# Designing a minibinder against an ArsR-type helix-turn-helix domain

The target was an ArsR-type helix-turn-helix protein from the Terrabacteria group, possibly just one domain of the full protein. The site ran across its beta strands and took in the neighboring loops and helices.

Target sequence: MNRVVLVAKALSDPVRVRMLEMLTQAADEAGAGKPGGMCVCHFVKELGMGQSRVSYHMRVLREAGLVAELQVGKWTYYSLQRYALTGFIRDLEDRLTAAAGE

The starting binder was a helical miniprotein of 83 residues: QNPRERVAEIGQEVAKEASENNPEEEERAKKIIRAVIVFNGGGEGAEEKAIKLLEEAEEEFKDEKFKKKAREMRELVEKELAQ

Folding the sequences together gives this model.
Amino acid sequence: MNRVVLVAKALSDPVRVRMLEMLTQAADEAGAGKPGGMCVCHFVKELGMGQSRVSYHMRVLREAGLVAELQVGKWTYYSLQRYALTGFIRDLEDRLTAAAGE
Amino acid sequence: QNPRERVAEIGQEVAKEASENNPEEEERAKKIIRAVIVFNGGGEGAEEKAIKLLEEAEEEFKDEKFKKKAREMRELVEKELAQ
């Protein structure tokens, strides 16, 4: 398994990039008790797509290690895994600039 | 173990325990999950924000087992901030 390729594939869809941007904002706002930025229903509302399609995109992000699923009672929260994203950026930089970046 | 993975693991354990066995603490456990989201989401000031949330959770929990877990999480985040 090539982590750089897996993450790159996960990022190759504008819906998933938008979902990551929403999760970045939610992390800044810290899930202040609002379900909007962290539950499936918020993504359904903001992205205008069905729950199964949102769940599919979340699965792709989760399998790439970019998102974690967290449970509290009946609520499902999604968490951005920033270190996985920064790790991908570093890995990509290493591959693309190793010869140039001496 | 990666400290972000460890913090998320402890937070999920707290949330699960509260939901299953201590429903009166469930709302307070949501603050723990907020701290995980903030810490792992990694924006500017994420460590400081997570520490504040965890300090509040430690104070707010009634059961000592949850207070201890919040403290453990805070100490992990503080180590990351010091780096």
């Amino acid at each position: 398994m090539n982590r750089v390729v897996l993450v790159a594939k996960a990022l190759s869809d504008p819906v998933r990039v938008r979902m990551l941007e929403m999760l970045t904002q939610a992390a800044d706002e810290a899930g202040a008790g609002k379900p909007g930025g962290m539950c499936v229903c918020h993504f359904v509302k903001e992205l205008g797509m069905g729950q199964s399609r949102v769940s599919y995109h979340m699965r792709v992000l989760r399998e790439a290690g970019l998102v974690a699923e967290l449970q509290v009672g009946k609520w499902t929260y999604y968490s951005l895994q920033r270190y996985a994203l920064t790790g991908f950026i570093r890995d990509l930089e290493d591959r693309l600039t190793a010869a140039a970046g001496e | 173990q990666n400290p972000r993975e460890r913090v998320a693991e402890i937070g999920q354990e707290v949330a699960k325990e509260a939901s299953e066995n201590n429903p009166e603490e469930e709302e307070r456990a949501k603050k723990i999950i907020r701290a995980v989201i903030v810490f792992n989401g990694g924006g500017e000031g994420a460590e400081e924000k997570a520490i504040k949330l965890l300090e509040e959770a430690e104070e707010e929990f009634k059961d000592e087992k949850f207070k201890k877990k919040a403290r453990e999480m805070r100490e992990l985040v503080e180590k990351e901030l010091a780096q």

Every structure and every verdict on binding here came from prediction, and none from experiment. A script chose the substitutions, and each mutant was ranked against the template, meaning the best design up to that point.

At the outset, the binder's first helix ran from the target's Tyr83 to Gln71, Val72 and Gly73. Its second helix lay over the target's Leu70, Val72 and Tyr77, and also reached Ala27, Ala30 and Arg82.

## Helix 1, from Leu70 to Tyr83

The first mutant, A8R, ranked higher than the starting design. Ala8, in the binder's first helix, had made no consistent contact, whereas arginine packed against the target's Leu70. Its long aliphatic stem probably bridged a gap that a methyl group could not. This mutant became the template.

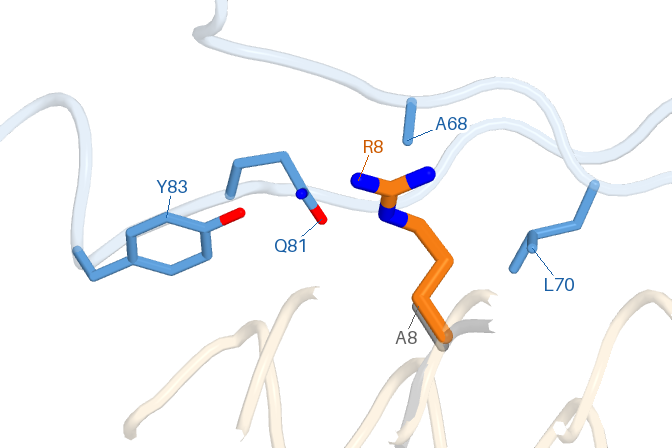
A8R near the target's Ala68, Leu70, Gln81 and Tyr83, with the old side chain in gray, the new one in orange and target residues in blue. Here and below, any dashes link polar atoms that lie close in one sampled model; the text follows the consensus of the predictions, so the two can differ.

R4H and K16D, both in helix 1, together ranked far higher. His4 rested on the target's Tyr83 as arginine had, and Asp16 grazed Gln71, where lysine had made no steady contact. Elsewhere, the binder's Arg8 gained a hydrogen bond to Gln81, and its Ala15 and Glu26 packed against Val72. The helix may have seated better overall, though neither substitution could be credited alone. Both were carried forward.

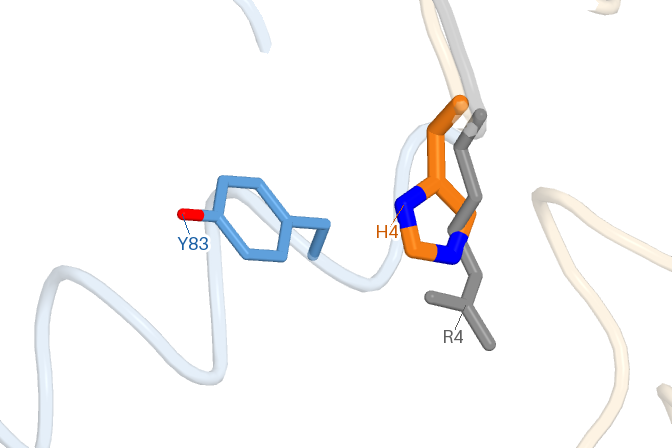
R4H beside the target's Tyr83.

## Helix 2 and the surface around Val72

Combining N2H, K30M and L53Y gave a mutant that ranked far lower. His2, in the binder's opening loop, still met the target's Tyr83, and Met30 in helix 2 still met Val72. Tyr53 in helix 3 lost leucine's faint contact with Ala30. Although the binder's Lys49 gained a bond to the Ala30 backbone, helix 1 lost its Arg8–Gln81 and Ser19–Gly73 hydrogen bonds and its Ala15–Val72 packing, which may explain the fall.

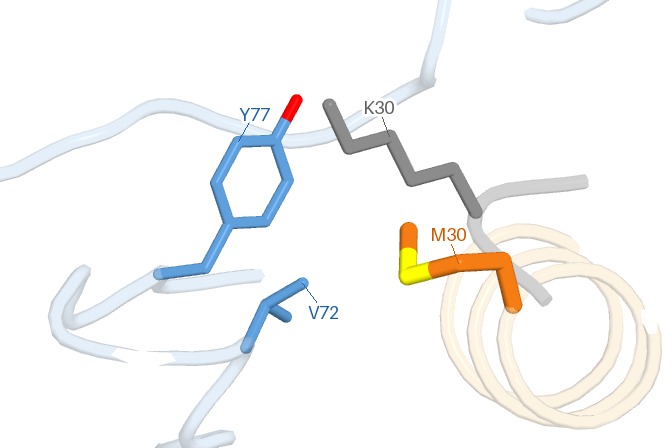
K30M with the target's Val72 and Tyr77.

The helix 2 mutant carrying E26Q, K30Y and V36I also ranked far below the template. Tyr30 spread beyond lysine's contact with the target's Val72 to reach Gly33, Pro35 and Trp75, and Ile36 stayed on Leu70. Gln26, however, only brushed Val72 and Gly73, and the binder's Val38 came off Ala30. The ring's extra contacts may have come at the cost of the helix's fit.

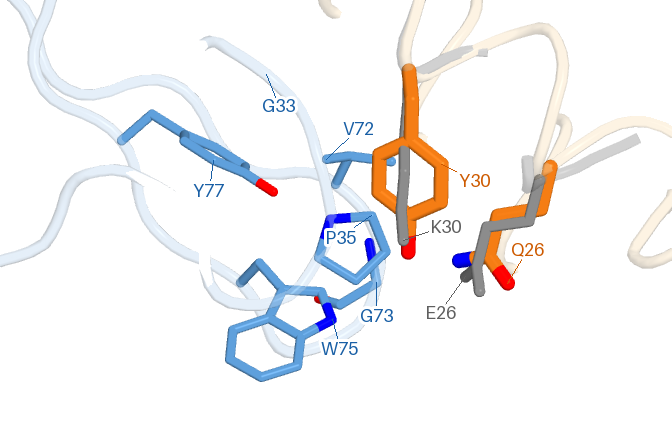
K30Y and E26Q among the target's Gly33, Pro35, Val72, Gly73, Trp75 and Tyr77.

With R8L and K30V, the ranking stayed about level. Leu8 kept arginine's packing on the target's Ala68 and Leu70 but could not hydrogen-bond to Gln81, while Val30 took over lysine's contact with Val72. New hydrogen bonds from the binder's Glu26, Arg34 and Asn40 may have compensated. Neither positive charge seemed essential, but the template stayed as it was.

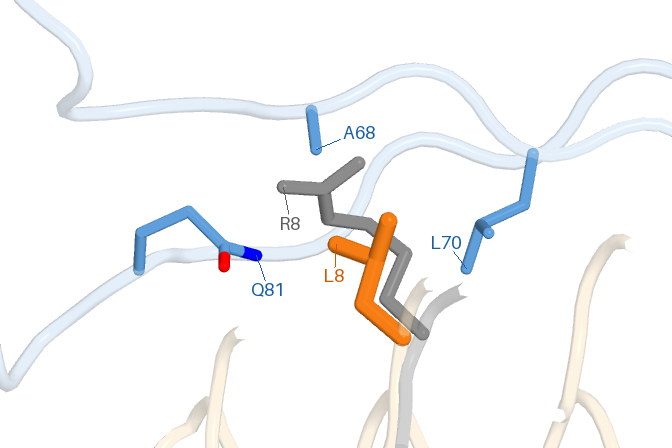
R8L with the target's Ala68, Leu70 and Gln81.

R34F, V36I and K49F together ranked far lower, and no reliable binding arrangement was predicted. In the template, Arg34 had packed on the target's Ala30, Val36 on Leu70, and Lys49 in helix 3 had skimmed Gly31. Two rigid rings in place of flexible, charged chains may have suited that edge poorly, but the cause could not be isolated.

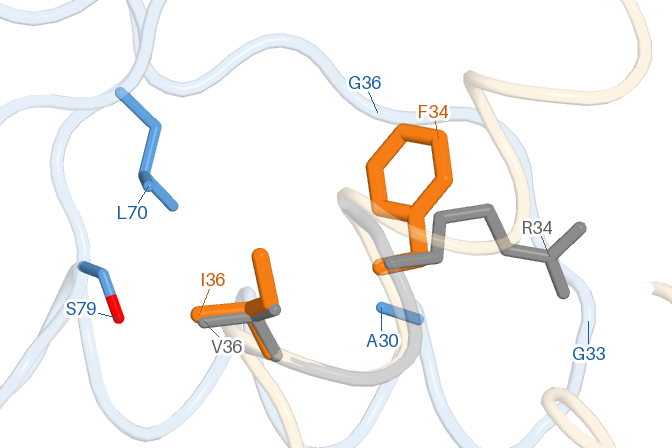
R34F and V36I laid onto the template's pose, near the target's Ala30, Gly33, Gly36, Leu70 and Ser79.

A mutant with P3A, E26I and I32V ranked higher. Neither position 3 in helix 1 nor position 32 in helix 2 touched the target steadily, before or after. Ile26 packed on the target's Val72 as glutamate had, plausibly a better match for a nonpolar neighbor, though the other two substitutions could have helped through the binder's fold. The binder's Asn40 gained a hydrogen bond to Gln81, while its Gly41 and Gly42 lost backbone bonds to Leu80 and Arg82, respectively. All three substitutions entered the template.

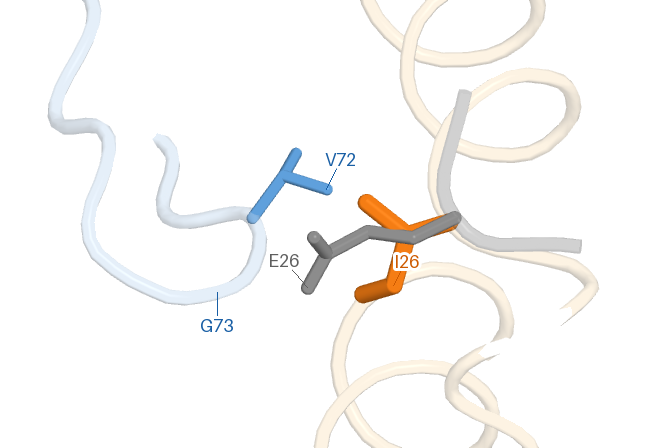
E26I beside the target's Val72 and Gly73.

## Across Leu70, Tyr77 and Ser79

I26T, I37E and L53M, made together, ranked far lower. The binder's Ile37, in helix 2, had nestled against the target's Ala27, Tyr77 and Ser79. Glutamate kept Ser79 but turned to the loop, bonding to the backbone of Gly36 and Gly37. Thr26 scarcely reached Val72, Met53 grazed Gly31 instead of Ala30, and the binder's Ile33 lost Tyr77, among other shifts. Polar side chains had probably cost useful nonpolar packing.

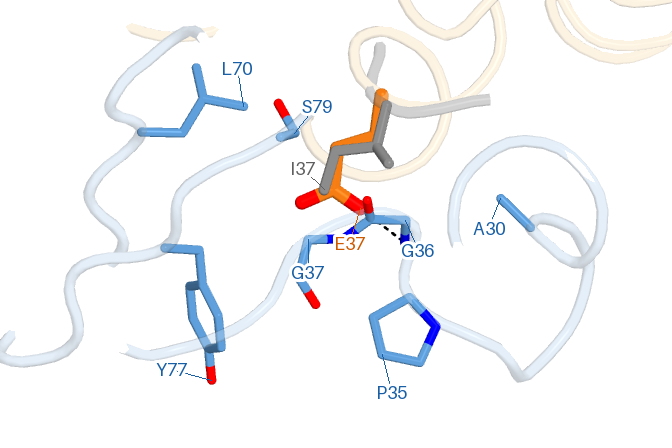
I37E among the target's Ala30, Pro35, Gly36, Gly37, Leu70, Tyr77 and Ser79.

On its own, V36T ranked lower than the template. Threonine has nearly valine's shape and still packed on the target's Leu70, but it replaced a methyl with a hydroxyl, probably a poor partner for leucine. The binder's Asn40 also lost its hydrogen bond to Gln81, while its Arg34 gained one to the Ala30 backbone.

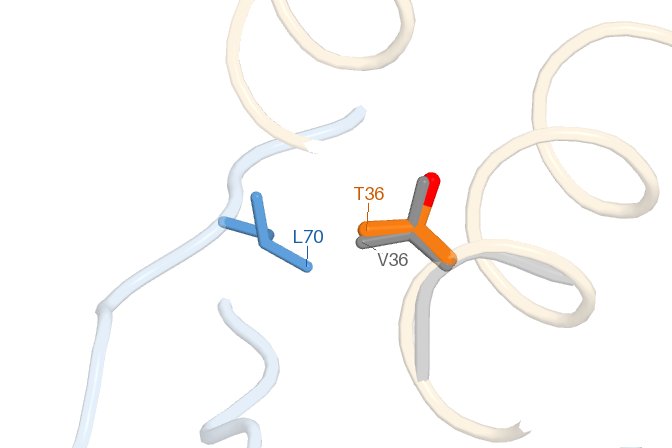
V36T against the target's Leu70.

## The Gln71 backbone, Val72 and the Ala30 edge

The single substitution Q12Y ranked far lower. Gln12, in the binder's first helix, had hydrogen-bonded to the backbone of the target's Gln71, and with tyrosine the prediction could not place the binder with confidence. A flexible amide suits an exposed strand edge, and a stiff ring presumably could not reproduce its geometry.

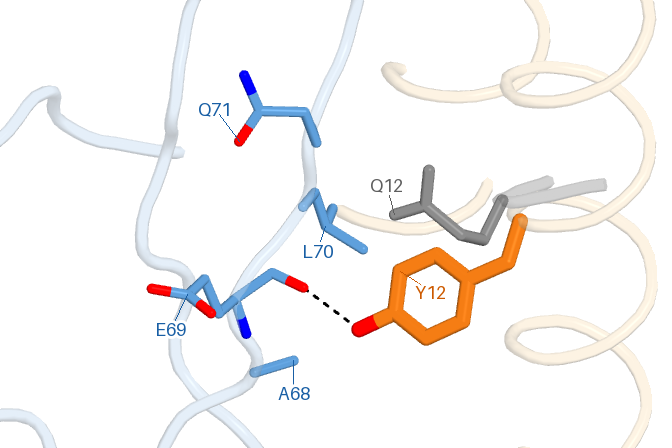
Q12Y near the target's Ala68, Glu69, Leu70 and Gln71.

Pairing I26H with R34E put the mutant far lower in the ranking. His26 still packed on the target's Val72, but Glu34 gave up arginine's contact with Ala30 and only brushed the target's Lys34. The binder's Asn2, Arg8 and Ala15 each lost a packing contact. Gains at its Ile37, Gly42 and Lys49 suggested a shifted fit, for which either substitution could have been responsible.

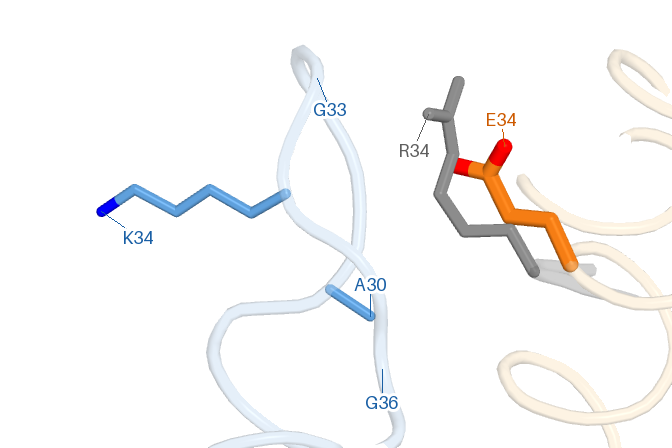
R34E near the target's Ala30, Gly33, Lys34 and Gly36.

A29G ranked lower. The binder's Ala29 had only just reached the target's Val72, and glycine lost that touch, while the Asn40–Gln81 hydrogen bond also disappeared. Because glycine makes a helix more flexible, the cost may have come from loosening helix 2 as much as from the missing methyl.

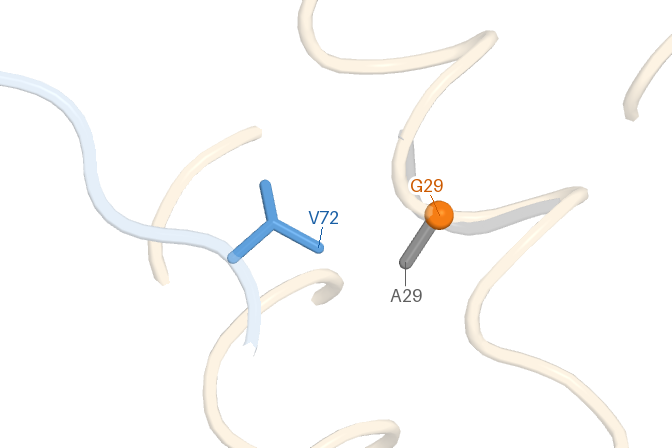
A29G beside the target's Val72.

The mutant bearing I33M, R34Y and K49D ranked far lower and had no dependable docked structure. The binder's Ile33 had spanned the target's Leu70, Val72 and Tyr77, while its Arg34 and Lys49 had rested on Ala30 and Gly31. Exchanging a compact branched side chain for a floppy one, adding a ring or reversing a charge could each have disturbed the fit.

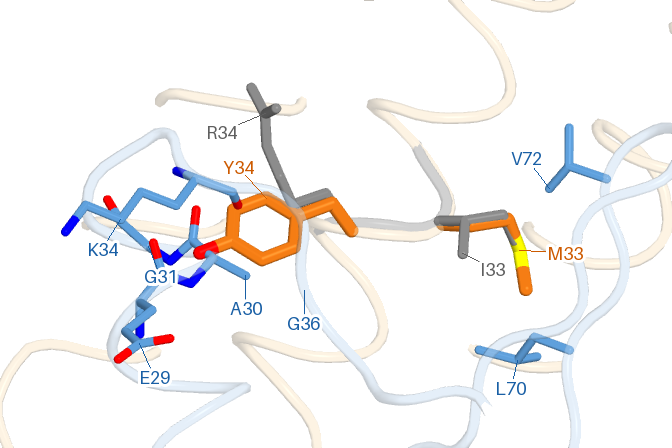
R34Y and I33M overlaid on the template's pose, with the target's Glu29, Ala30, Gly31, Lys34, Gly36, Leu70 and Val72.

## The end of helix 2 and the strands beside it

A15L, I26A and G41K jointly ranked far lower, leaving the binder's placement uncertain. Its Ala15 and Ile26 had both packed on the target's Val72, so one partner grew as the other shrank. Its Gly41, at the end of helix 2, had made a backbone hydrogen bond to Arg82, a close approach that may have left little room for lysine. The three effects could not be separated.

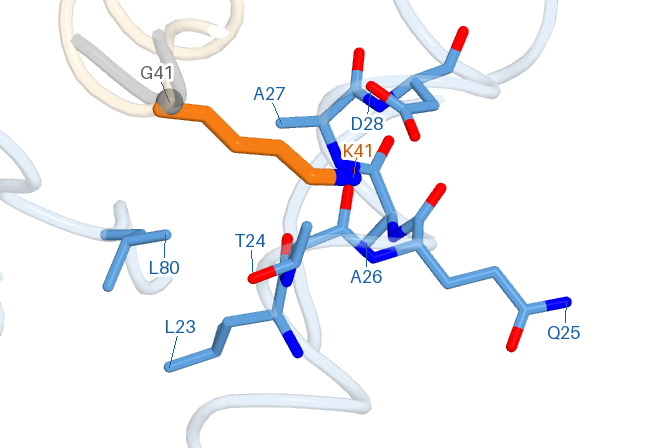
G41K superimposed on the template's pose, near the target's Leu23 through Asp28 and Leu80.

When I37Q was combined with K49Y, the design ranked far lower. Gln37 bonded to the backbone of the target's Tyr78 but abandoned isoleucine's packing on Ala27, Tyr77 and Ser79. Tyr49 met Gly33 rather than Gly31, and the binder's Arg8 lost Ala68 as its Arg34 gained a bond to the target's Lys34 backbone. As with Glu37, hydrogen bonds apparently did not repay lost packing, though neither replacement was tested alone.

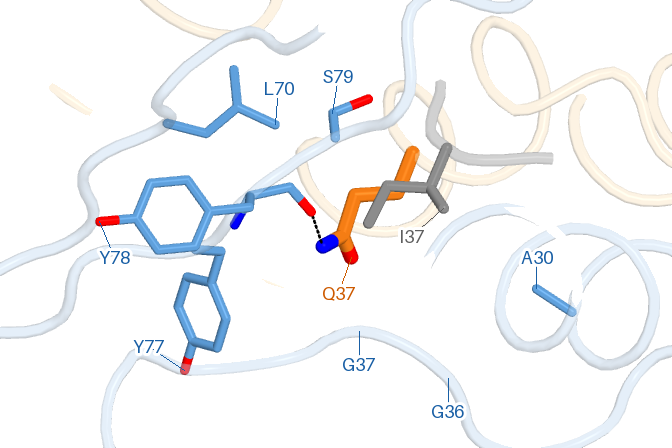
I37Q with the target's Ala30, Gly36, Gly37, Leu70, Tyr77, Tyr78 and Ser79.

Q12P fell far below the template in rank, and no trustworthy complex emerged. Proline lacks the amide that glutamine had offered to the target's Gln71 backbone, and it could also have kinked helix 1. That tyrosine fared similarly suggested the lost hydrogen bond was a shared cause.

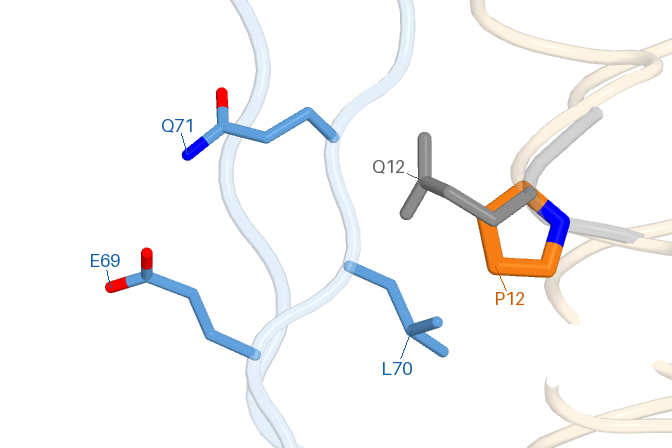
Q12P laid onto the template's pose, beside the target's Glu69, Leu70 and Gln71.

The V38F mutant ranked lower. Valine, in the binder's second helix, had packed on the target's Ala30 and Gly31, whereas phenylalanine met Ala27 and Ala30. The contacts alone did not explain the drop, though this surface of small residues may have suited a compact side chain better.

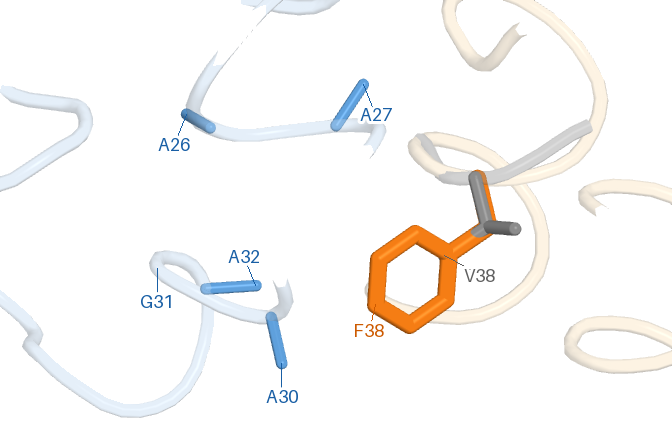
V38F against the target's Ala26, Ala27, Ala30, Gly31 and Ala32.

Q12S, K30W and G41W together ranked far lower, with no convincing docking predicted. Serine was probably too short to make glutamine's bond to the target's Gln71. Tryptophans replaced the binder's Lys30, which had lain on Val72 and Trp75, and its Gly41, which had bonded to Arg82. Either could have crowded the interface, so no one substitution could be blamed.

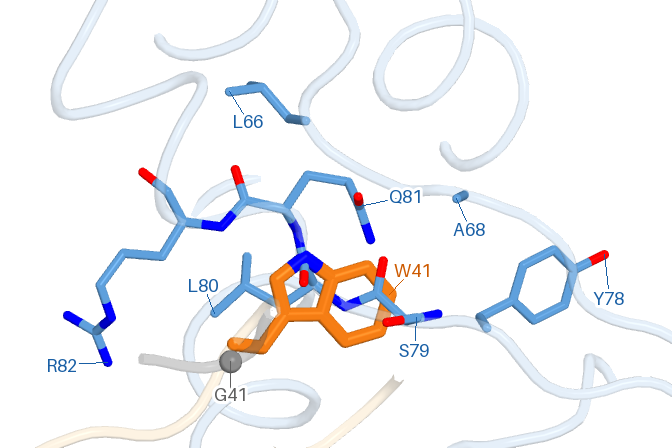
G41W overlaid on the template's pose, with the target's Leu66, Ala68 and Tyr78 through Arg82.

## The complete interface

The best design carried P3A, R4H, A8R, K16D, E26I and I32V. It ranked far higher than the start, and its interface was predicted with confidence.

Final sequence: QNAHERVREIGQEVADEASENNPEEIERAKKVIRAVIVFNGGGEGAEEKAIKLLEEAEEEFKDEKFKKKAREMRELVEKELAQ

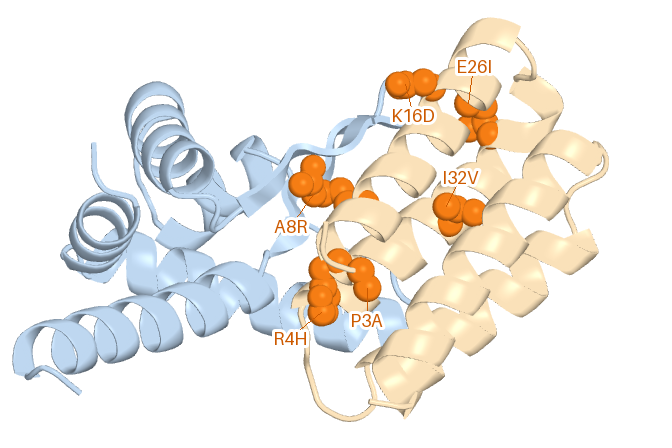
The whole final complex, with the target in pale blue, the binder in pale orange and side chains that differ from the start as orange spheres.

## What this target wanted from a binder

The predictions favored branched, nonpolar side chains over the target's strands: binder Ile33 across Leu70, Val72 and Tyr77, Val36 on Leu70, Ile37 against Ala27, Tyr77 and Ser79, and Ile26 on Val72. Compact Val38 suited the target's Ala30 and Gly31. The evidence was most direct at positions 36 and 38, which were changed singly.

In helix 1, they favored a side chain at position 8 long enough to reach Leu70, either arginine or, alongside Val30, leucine. Glutamine at position 12, bonded to the Gln71 backbone, outranked every replacement tried. The binder's Asn2 and His4 covered the target's Tyr83, Ala15 met Val72, and Ser19, Asn40 and Gly41 supplied hydrogen bonds to Gly73, Gln81 and Arg82.

The predictions argued against a hydroxyl at binder position 36, glycine at 29 and a large ring at 38. Less certainly, since these came in combinations, they disfavored polar residues at 37, aromatic rings at 30, 34 and 49, and large side chains in place of Gly41.